# Mutating a minibinder against a Thorarchaeota YbjN domain-containing protein

The target is a YbjN domain-containing protein from Candidatus Thorarchaeota.

Target sequence: MVSIRNIKDWLNSLEIPFELLEDINTFRLTWDVEGKSFDIRVTIRADKWIHVAVLLLRPEEVPQGSKEELYGFLLRENWMLDDVTYSMDEKGNLYSENDIPEQTNLENFRSELDAVIFGLERFFTTVSSRFGIEPSGL

Starting binder: RRGFYFRNSDLTPAQARVLFRAIDEYVLDGRIRDGERIDVREEGITVTFDRDGDRVEIEVRDRDGNLLAEMRARAQ

Backbone model:
């Protein structure tokens, strides 16, 4: 079962800077893409699974006239690219995210974190320009 | 093997753009035939697409042949 200490040791071994928010079992990783900073969050959930997520876009930032096309494109990307998982919460926030089983290791943790980073990089290097979206960042 | 590690120093922004443009062309736009292998050489990296059936293997290597990234996609 993965602990806060395990994730801390893994992030240090990967040389990834973080801020630990102990009260919510969350590591904040600041990631720069296209001149903007984004907040990747690694959280140990109550069910002991590890959630890795980064907010990509708030609902008010979605272009009104291309909303359906954007969402369709993201769903198609989820299908086409093995490492991409875009999602939407109940408020319409868009994320790149993964869940990691409670019994995991450095190799799998790295792989699933890399996938979330890939989604972030892909979104703001390519997807946002297709739909005329300016990233807000943090 | 799935996934790859991104750190600020692993791919430059220019290299990432090469990778993502190549994914657009050979995966999303489907410009790769069954059994075809395509190399895109730009910005000091080689992005290789290798299609076998309904899957495409994607590898990014530097000038020395070191694997920088590896991922898989569905073929169109």
């Amino acid at each position: 079962m993965v602990s806060i200490r395990n994730i801390k040791d893994w992030l240090n071994s990967l040389e990834i800077p973080f801020e630990l928010l102990e009260d919510i079992n969350t590591f904040r990783l600041t990631w720069d893409v296209e001149g903007k900073s984004f907040d990747i969050r690694v959280t140990i959930r109550a069910d002991k699974w590890i959630h890795v997520a980064v907010l990509l876009l708030r609902p008010e930032e979605v272009p009104q006239g291309s909303k359906e096309e954007l969402y369709g494109f993201l769903l198609r990307e989820n299908w086409m690219l093995d490492d991409v998982t875009y999602s939407m919460d109940e408020k319409g926030n868009l994320y790149s995210e993964n869940d990691i089983p409670e019994q995991t290791n450095l190799e799998n943790f790295r792989s699933e974190l890399d996938a979330v980073i890939f989604g972030l990089e892909r979104f703001f290097t390519t997807v946002s320009s297709r739909f005329g979206i300016e990233p807000s960042g943090l | 093997r799935r996934g790859f590690y991104f750190r600020n120093s692993d791919l430059t922004p220019a290299q990432a753009r090469v990778l993502f443009r190549a994914i657009d062309e050979y995966v999303l736009d489907g410009r790769i035939r069954d059994g075809e292998r395509i190399d895109v050489r730009e910005e000091g990296i080689t992005v290789t697409f290798d299609r076998d059936g309904d899957r495409v293997e994607i590898e990014v290597r530097d000038r020395d042949g070191n694997l920088l990234a590896e991922m898989r996609a569905r073929a169109q």

All structures and effects described here come from computational prediction, and real binding may differ.

## N8R

N8R was predicted to improve binding over the starting design. In a binder loop, N8 had only grazed the target's W31 and D32, whereas the longer arginine lay against W31, I117 and E121. Its reach and positive charge probably suited this mix of hydrophobic and acidic residues. The mutant became the reference, the best design so far and the basis for further mutations.

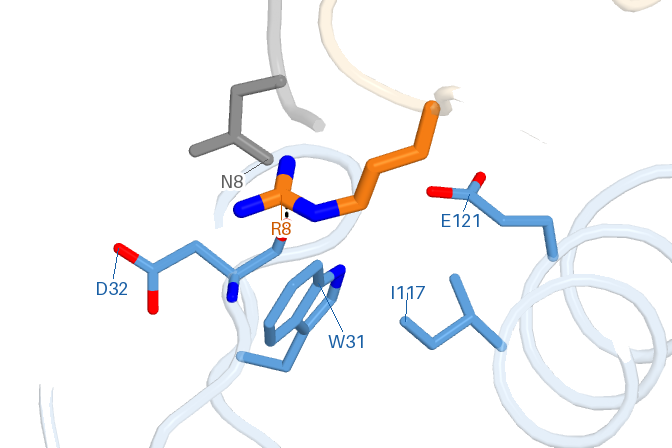
N8R near the target's W31, D32, I117 and E121, with the old side chain gray, the new one orange and target residues blue. Each close-up shows one of several predicted models, with close polar atoms joined by dashes; the text counts only contacts that most of the models share.

## A75Y

A75Y came out far behind the reference. Neither residue at this loop position kept a steady contact with the target, but the binder's F4 lost its backbone hydrogen bond to the target's S111 and its packing on D114 and A115. The harm may therefore have been indirect.

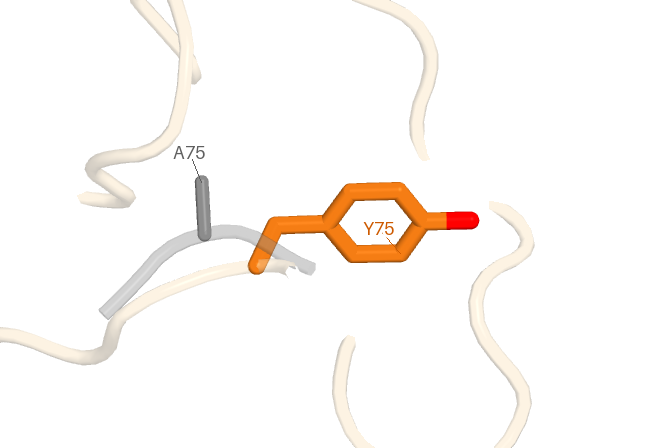
A75Y, with no target residue close enough to draw.

## A75V

The smaller substitution A75V was expected to hurt, though less than tyrosine. Valine only brushed the target's W79, while the binder's R8 lost contact with the target's I117. The added bulk apparently bought little.

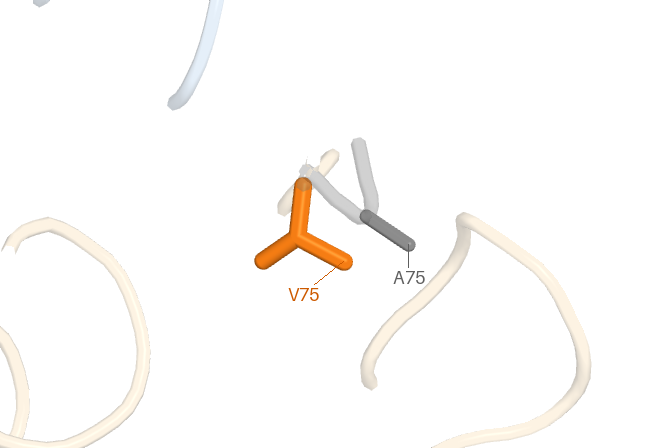
A75V, with no target residue within drawing range.

## L19M/F20W

Binding was predicted to suffer greatly with L19M/F20W, both in the binder's first helix. F20 had rested on the target's F118, E121, R122 and T125; tryptophan kept all but E121. M19 lost leucine's faint touch on the target's F118. The larger ring may have fitted poorly, but the two effects could not be separated.

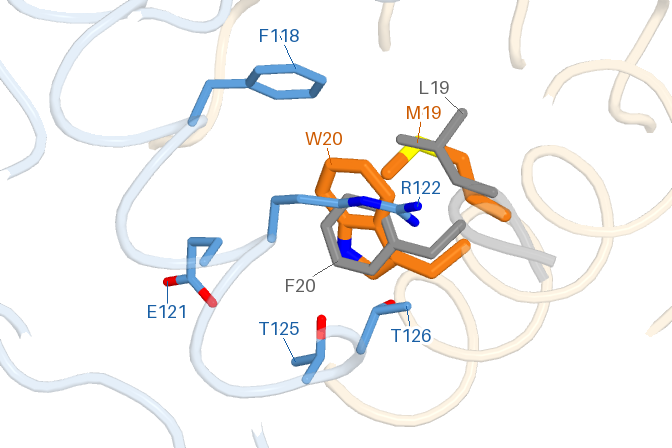
L19M/F20W beside the target's F118, E121, R122, T125 and T126.

## P13R/L28R

P13R/L28R came out far ahead in the prediction. In the first helix, P13 had made no lasting contact, but R13 formed a salt bridge with the target's E34. L28 had packed only on the target's F73. R28 kept that contact, hydrogen-bonded to the F73 backbone, packed on R76 and M80, and formed a salt bridge with E77, despite the like charge of R76 nearby.

Both arginines thus found acidic partners, a plausible source of the gain, though neither was tested alone. This mutant, which retained N8R, became the reference.

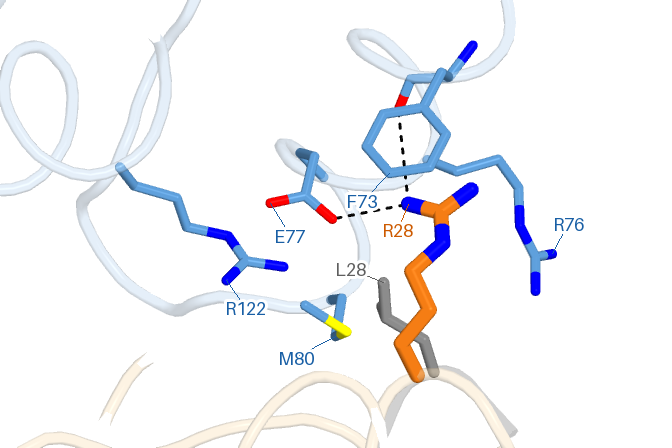
L28R among the target's F73, R76, E77, M80 and R122.

## R13Y/R74F

R13Y/R74F was predicted to impair binding severely. Y13 packed on the target's V33, E34 and E121, but replaced the salt bridge to E34 with a hydrogen bond. In the binder's last strand, F74 preserved arginine's packing on the target's W79 and its backbone hydrogen bond with M80. Extra packing evidently did not guarantee a gain; losing either positive charge may have mattered.

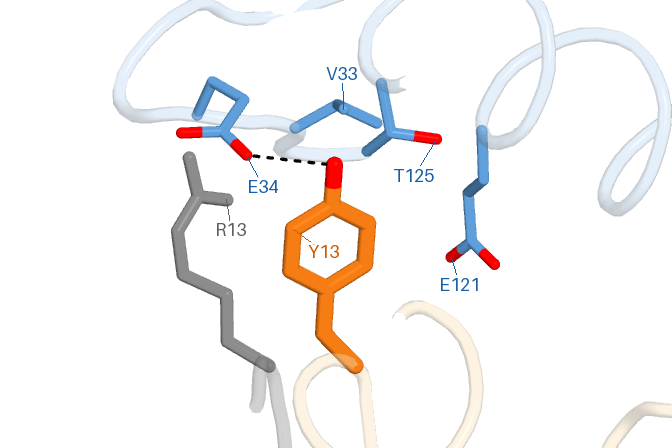
R13Y with the target's V33, E34, E121 and T125.

## F4E/R13P

The prediction put F4E/R13P far behind. From its loop, F4 had packed on the target's D83, V84, D114, A115 and F118, with backbone hydrogen bonds to R110 and S111. Glutamate held none of these, plausibly because a negative charge suits neither the hydrophobic residues nor the aspartates. Restoring proline at binder position 13 also removed the salt bridge to the target's E34.

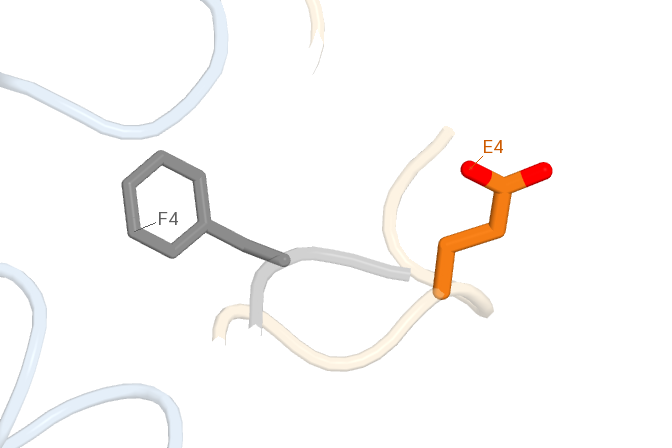
F4E, with no target residue near enough to show.

## R2Y/R74V

R2Y/R74V was expected to hurt considerably. The binder's loop residue R2 had barely reached the target's E107 and R110, and tyrosine found no steady partner. V74 kept the backbone bond to the target's M80 but lost the packing on W79, perhaps being too short.

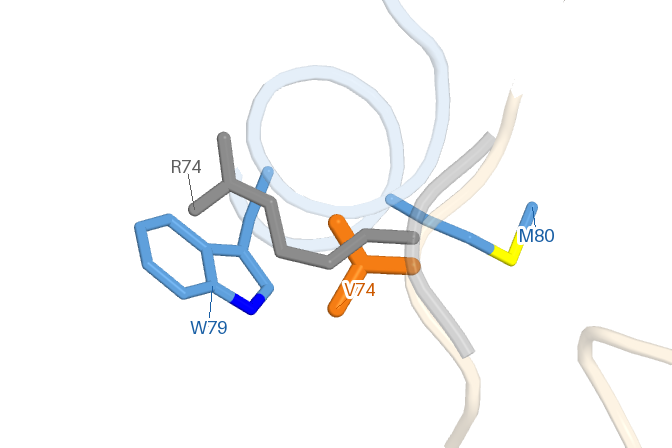
R74V next to the target's W79 and M80.

## A75F

A75F fell behind the reference in the prediction. Alanine's marginal contact with the target's W79 became a hydrogen bond from the binder backbone, which does not explain the decline. As with tyrosine and valine, a larger side chain here seemed unwelcome.

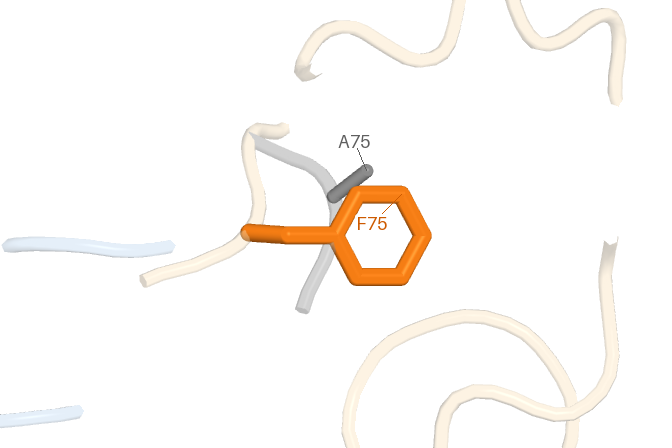
A75F, with no target residue close enough to appear.

## R2M/R28F

A large loss of binding was predicted for R2M/R28F. M2 only skimmed the target's D83 and S111. F28 packed on the target's E77, M80 and L81, but gave up the salt bridge to E77 and the hydrogen bond to F73. This suggested that the site rewards polar interactions as well as packing, although R2M may have contributed.

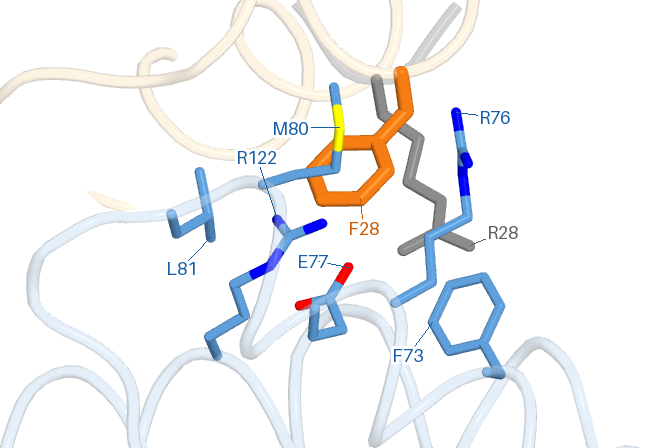
R28F amid the target's F73, R76, E77, M80, L81 and R122.

## F6L/M71D

F6L/M71D was predicted to impair binding sharply. F6, in the first strand, had packed on the target's D114, I117, F118 and E121; leucine retained only the I117 packing and the backbone bond to D114. In the last strand, M71 had packed on the target's F118, whereas aspartate sat near the like-charged D83. Lost hydrophobic cover and repulsion were both plausible costs.

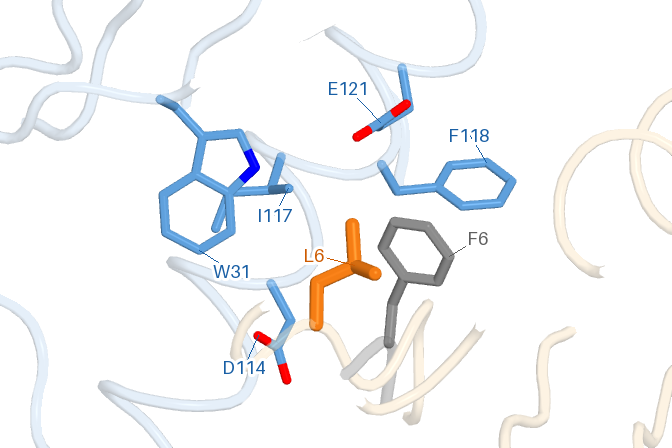
F6L with the target's W31, D114, I117, F118 and E121.

## F4E/Q76R

F4E/Q76R came out far behind in the prediction, and the binder shifted on the target. E4 barely met the target's D83 and S111, while the binder's F6 lost its hold on D114, I117 and E121. The new C-terminal arginine packed on the target's W79, which glutamine had only grazed. F4E was the likelier culprit, though it was never tested alone.

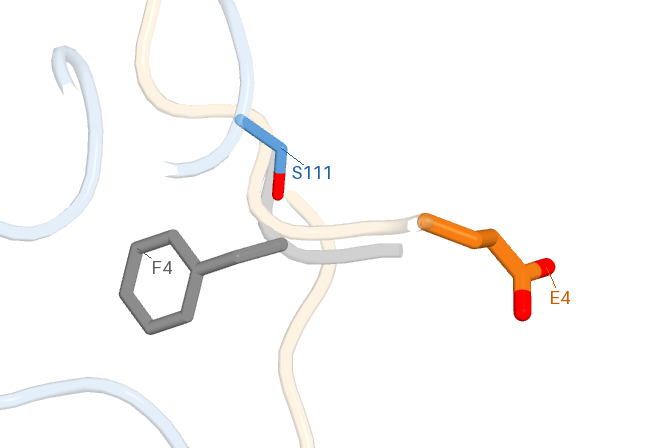
F4E near the target's S111.

## R2D/I23W

R2D/I23W was expected to do substantial harm. D2 made no stable contact. In the first helix, I23 had packed on the target's F118, but tryptophan lay on L81 instead, and the binder's V27 and R28 lost their packing on the target's M80. The large ring may have disturbed its neighbours, though R2D could share the blame.

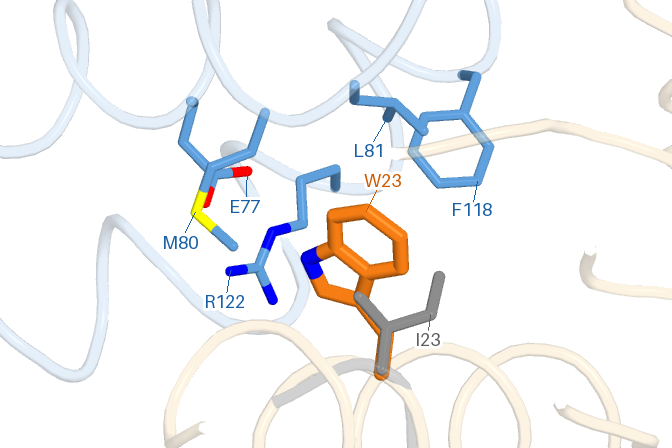
I23W among the target's E77, M80, L81, F118 and R122.

## I23S

On its own, I23S was predicted to impair binding greatly. Serine lost the contact with the target's F118 and scarcely reached R122. Together with the tryptophan mutant, this pointed to a need for a medium-sized hydrophobic side chain against F118.

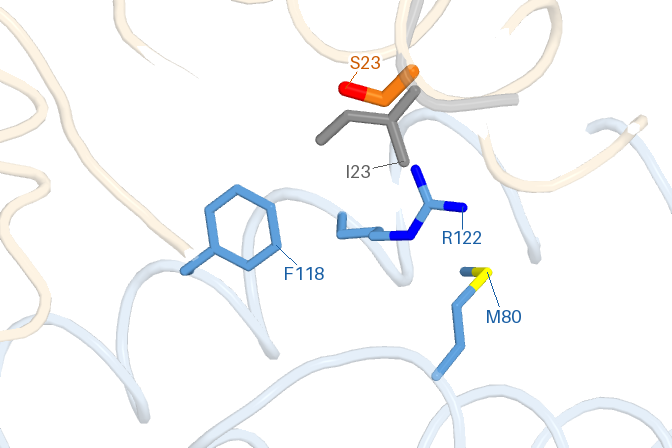
I23S beside the target's M80, F118 and R122.

## R74E

The charge reversal R74E was expected to hurt badly. Glutamate kept both the packing on the target's W79 and the backbone bond with M80, so local contacts did not explain the result, although the distant binder residue F4 lost part of its grip. Phenylalanine, valine and glutamate all removed a positive charge, which may matter near the target's acidic E77, D82 and D83.

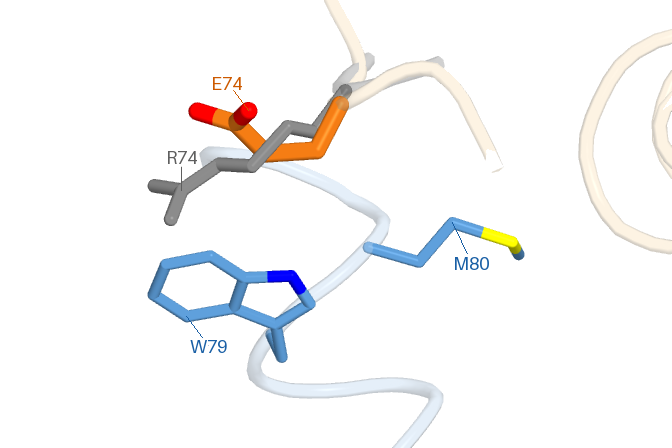
R74E alongside the target's W79 and M80.

## R13K/F20W

With R13K/F20W, the prediction fell far behind the reference. Lysine kept the charge but exchanged the salt bridge to the target's E34 for a hydrogen bond to the D32 backbone. W20 no longer packed on the target's R122. Both mutants carrying F20W fared poorly, but each had another mutation that could have been responsible.

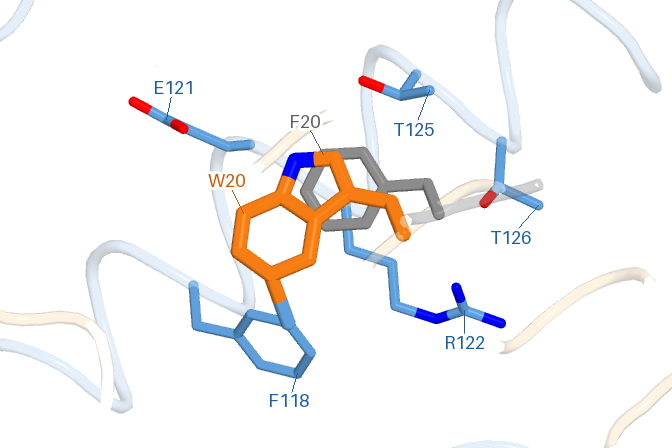
F20W against the target's F118, E121, R122, T125 and T126.

## F6L

F6L alone was predicted to impair binding heavily. Leucine packed only on the target's D114, losing I117, F118, E121 and the backbone bond, and the binder's F4 lost contacts too. M71D was therefore not needed for a large decline. The broad aromatic ring probably spans this surface better than leucine can.

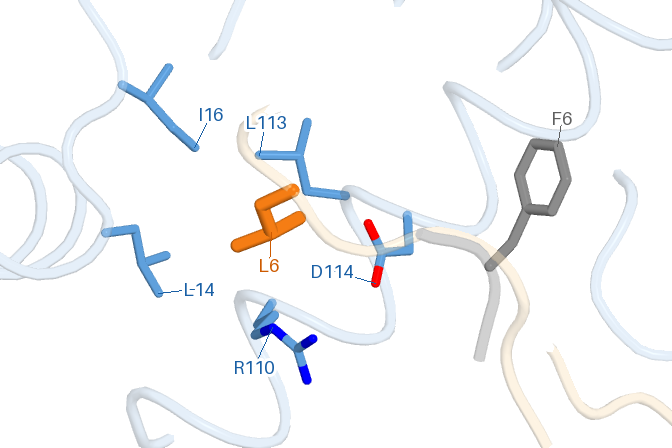
F6L with the target's L14, I16, R110, L113 and D114.

## Q76K

Q76K left predicted binding about unchanged, and the reference was kept. The binder's terminal glutamine had only brushed the target's R76, W79 and M80. Lysine sat near the like-charged R76 of the target at no evident cost, suggesting a peripheral position.

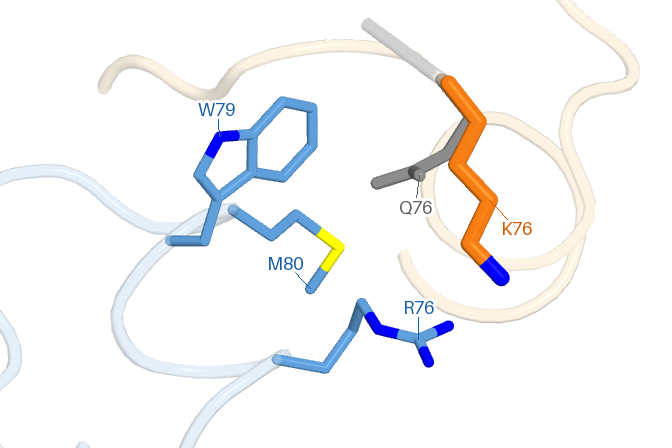
Q76K near the target's R76, W79 and M80.

## What the target wants from a binder

The best design was N8R/P13R/L28R, which came out far ahead of the start in the prediction.

Final binder: RRGFYFRRSDLTRAQARVLFRAIDEYVRDGRIRDGERIDVREEGITVTFDRDGDRVEIEVRDRDGNLLAEMRARAQ

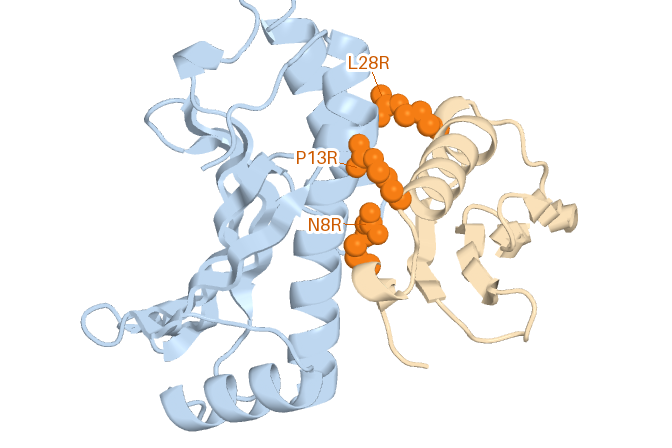
The final complex, with the target pale blue, the binder pale orange and side chains that differ from the start as orange spheres.

The predictions favored hydrophobic cover of the target's F118 and its neighbours, supplied by the binder's aromatic F4, F6 and F20 and aliphatic I23 and M71. Single mutations supported this most directly at positions 6 and 23. The binder's R72 and R74 also paired through their backbones with the target's D82 and M80, with arginine preferred at 74.

Around this core, the predictions favored long, positive side chains facing acidic residues: the binder's R8, R13 and R28 formed salt bridges with the target's E121, E34 and E77, respectively. The unmutated R17, D24 and R55 added bridges to the target's E34, R122 and D82.

They argued against enlarging the binder's A75, shrinking F6 or I23, and making position 74 acidic. On the weaker evidence of paired mutations, they also disfavored acids at 4 or 71, tryptophan at 20 or 23, and replacing the arginines at 2, 13 or 28.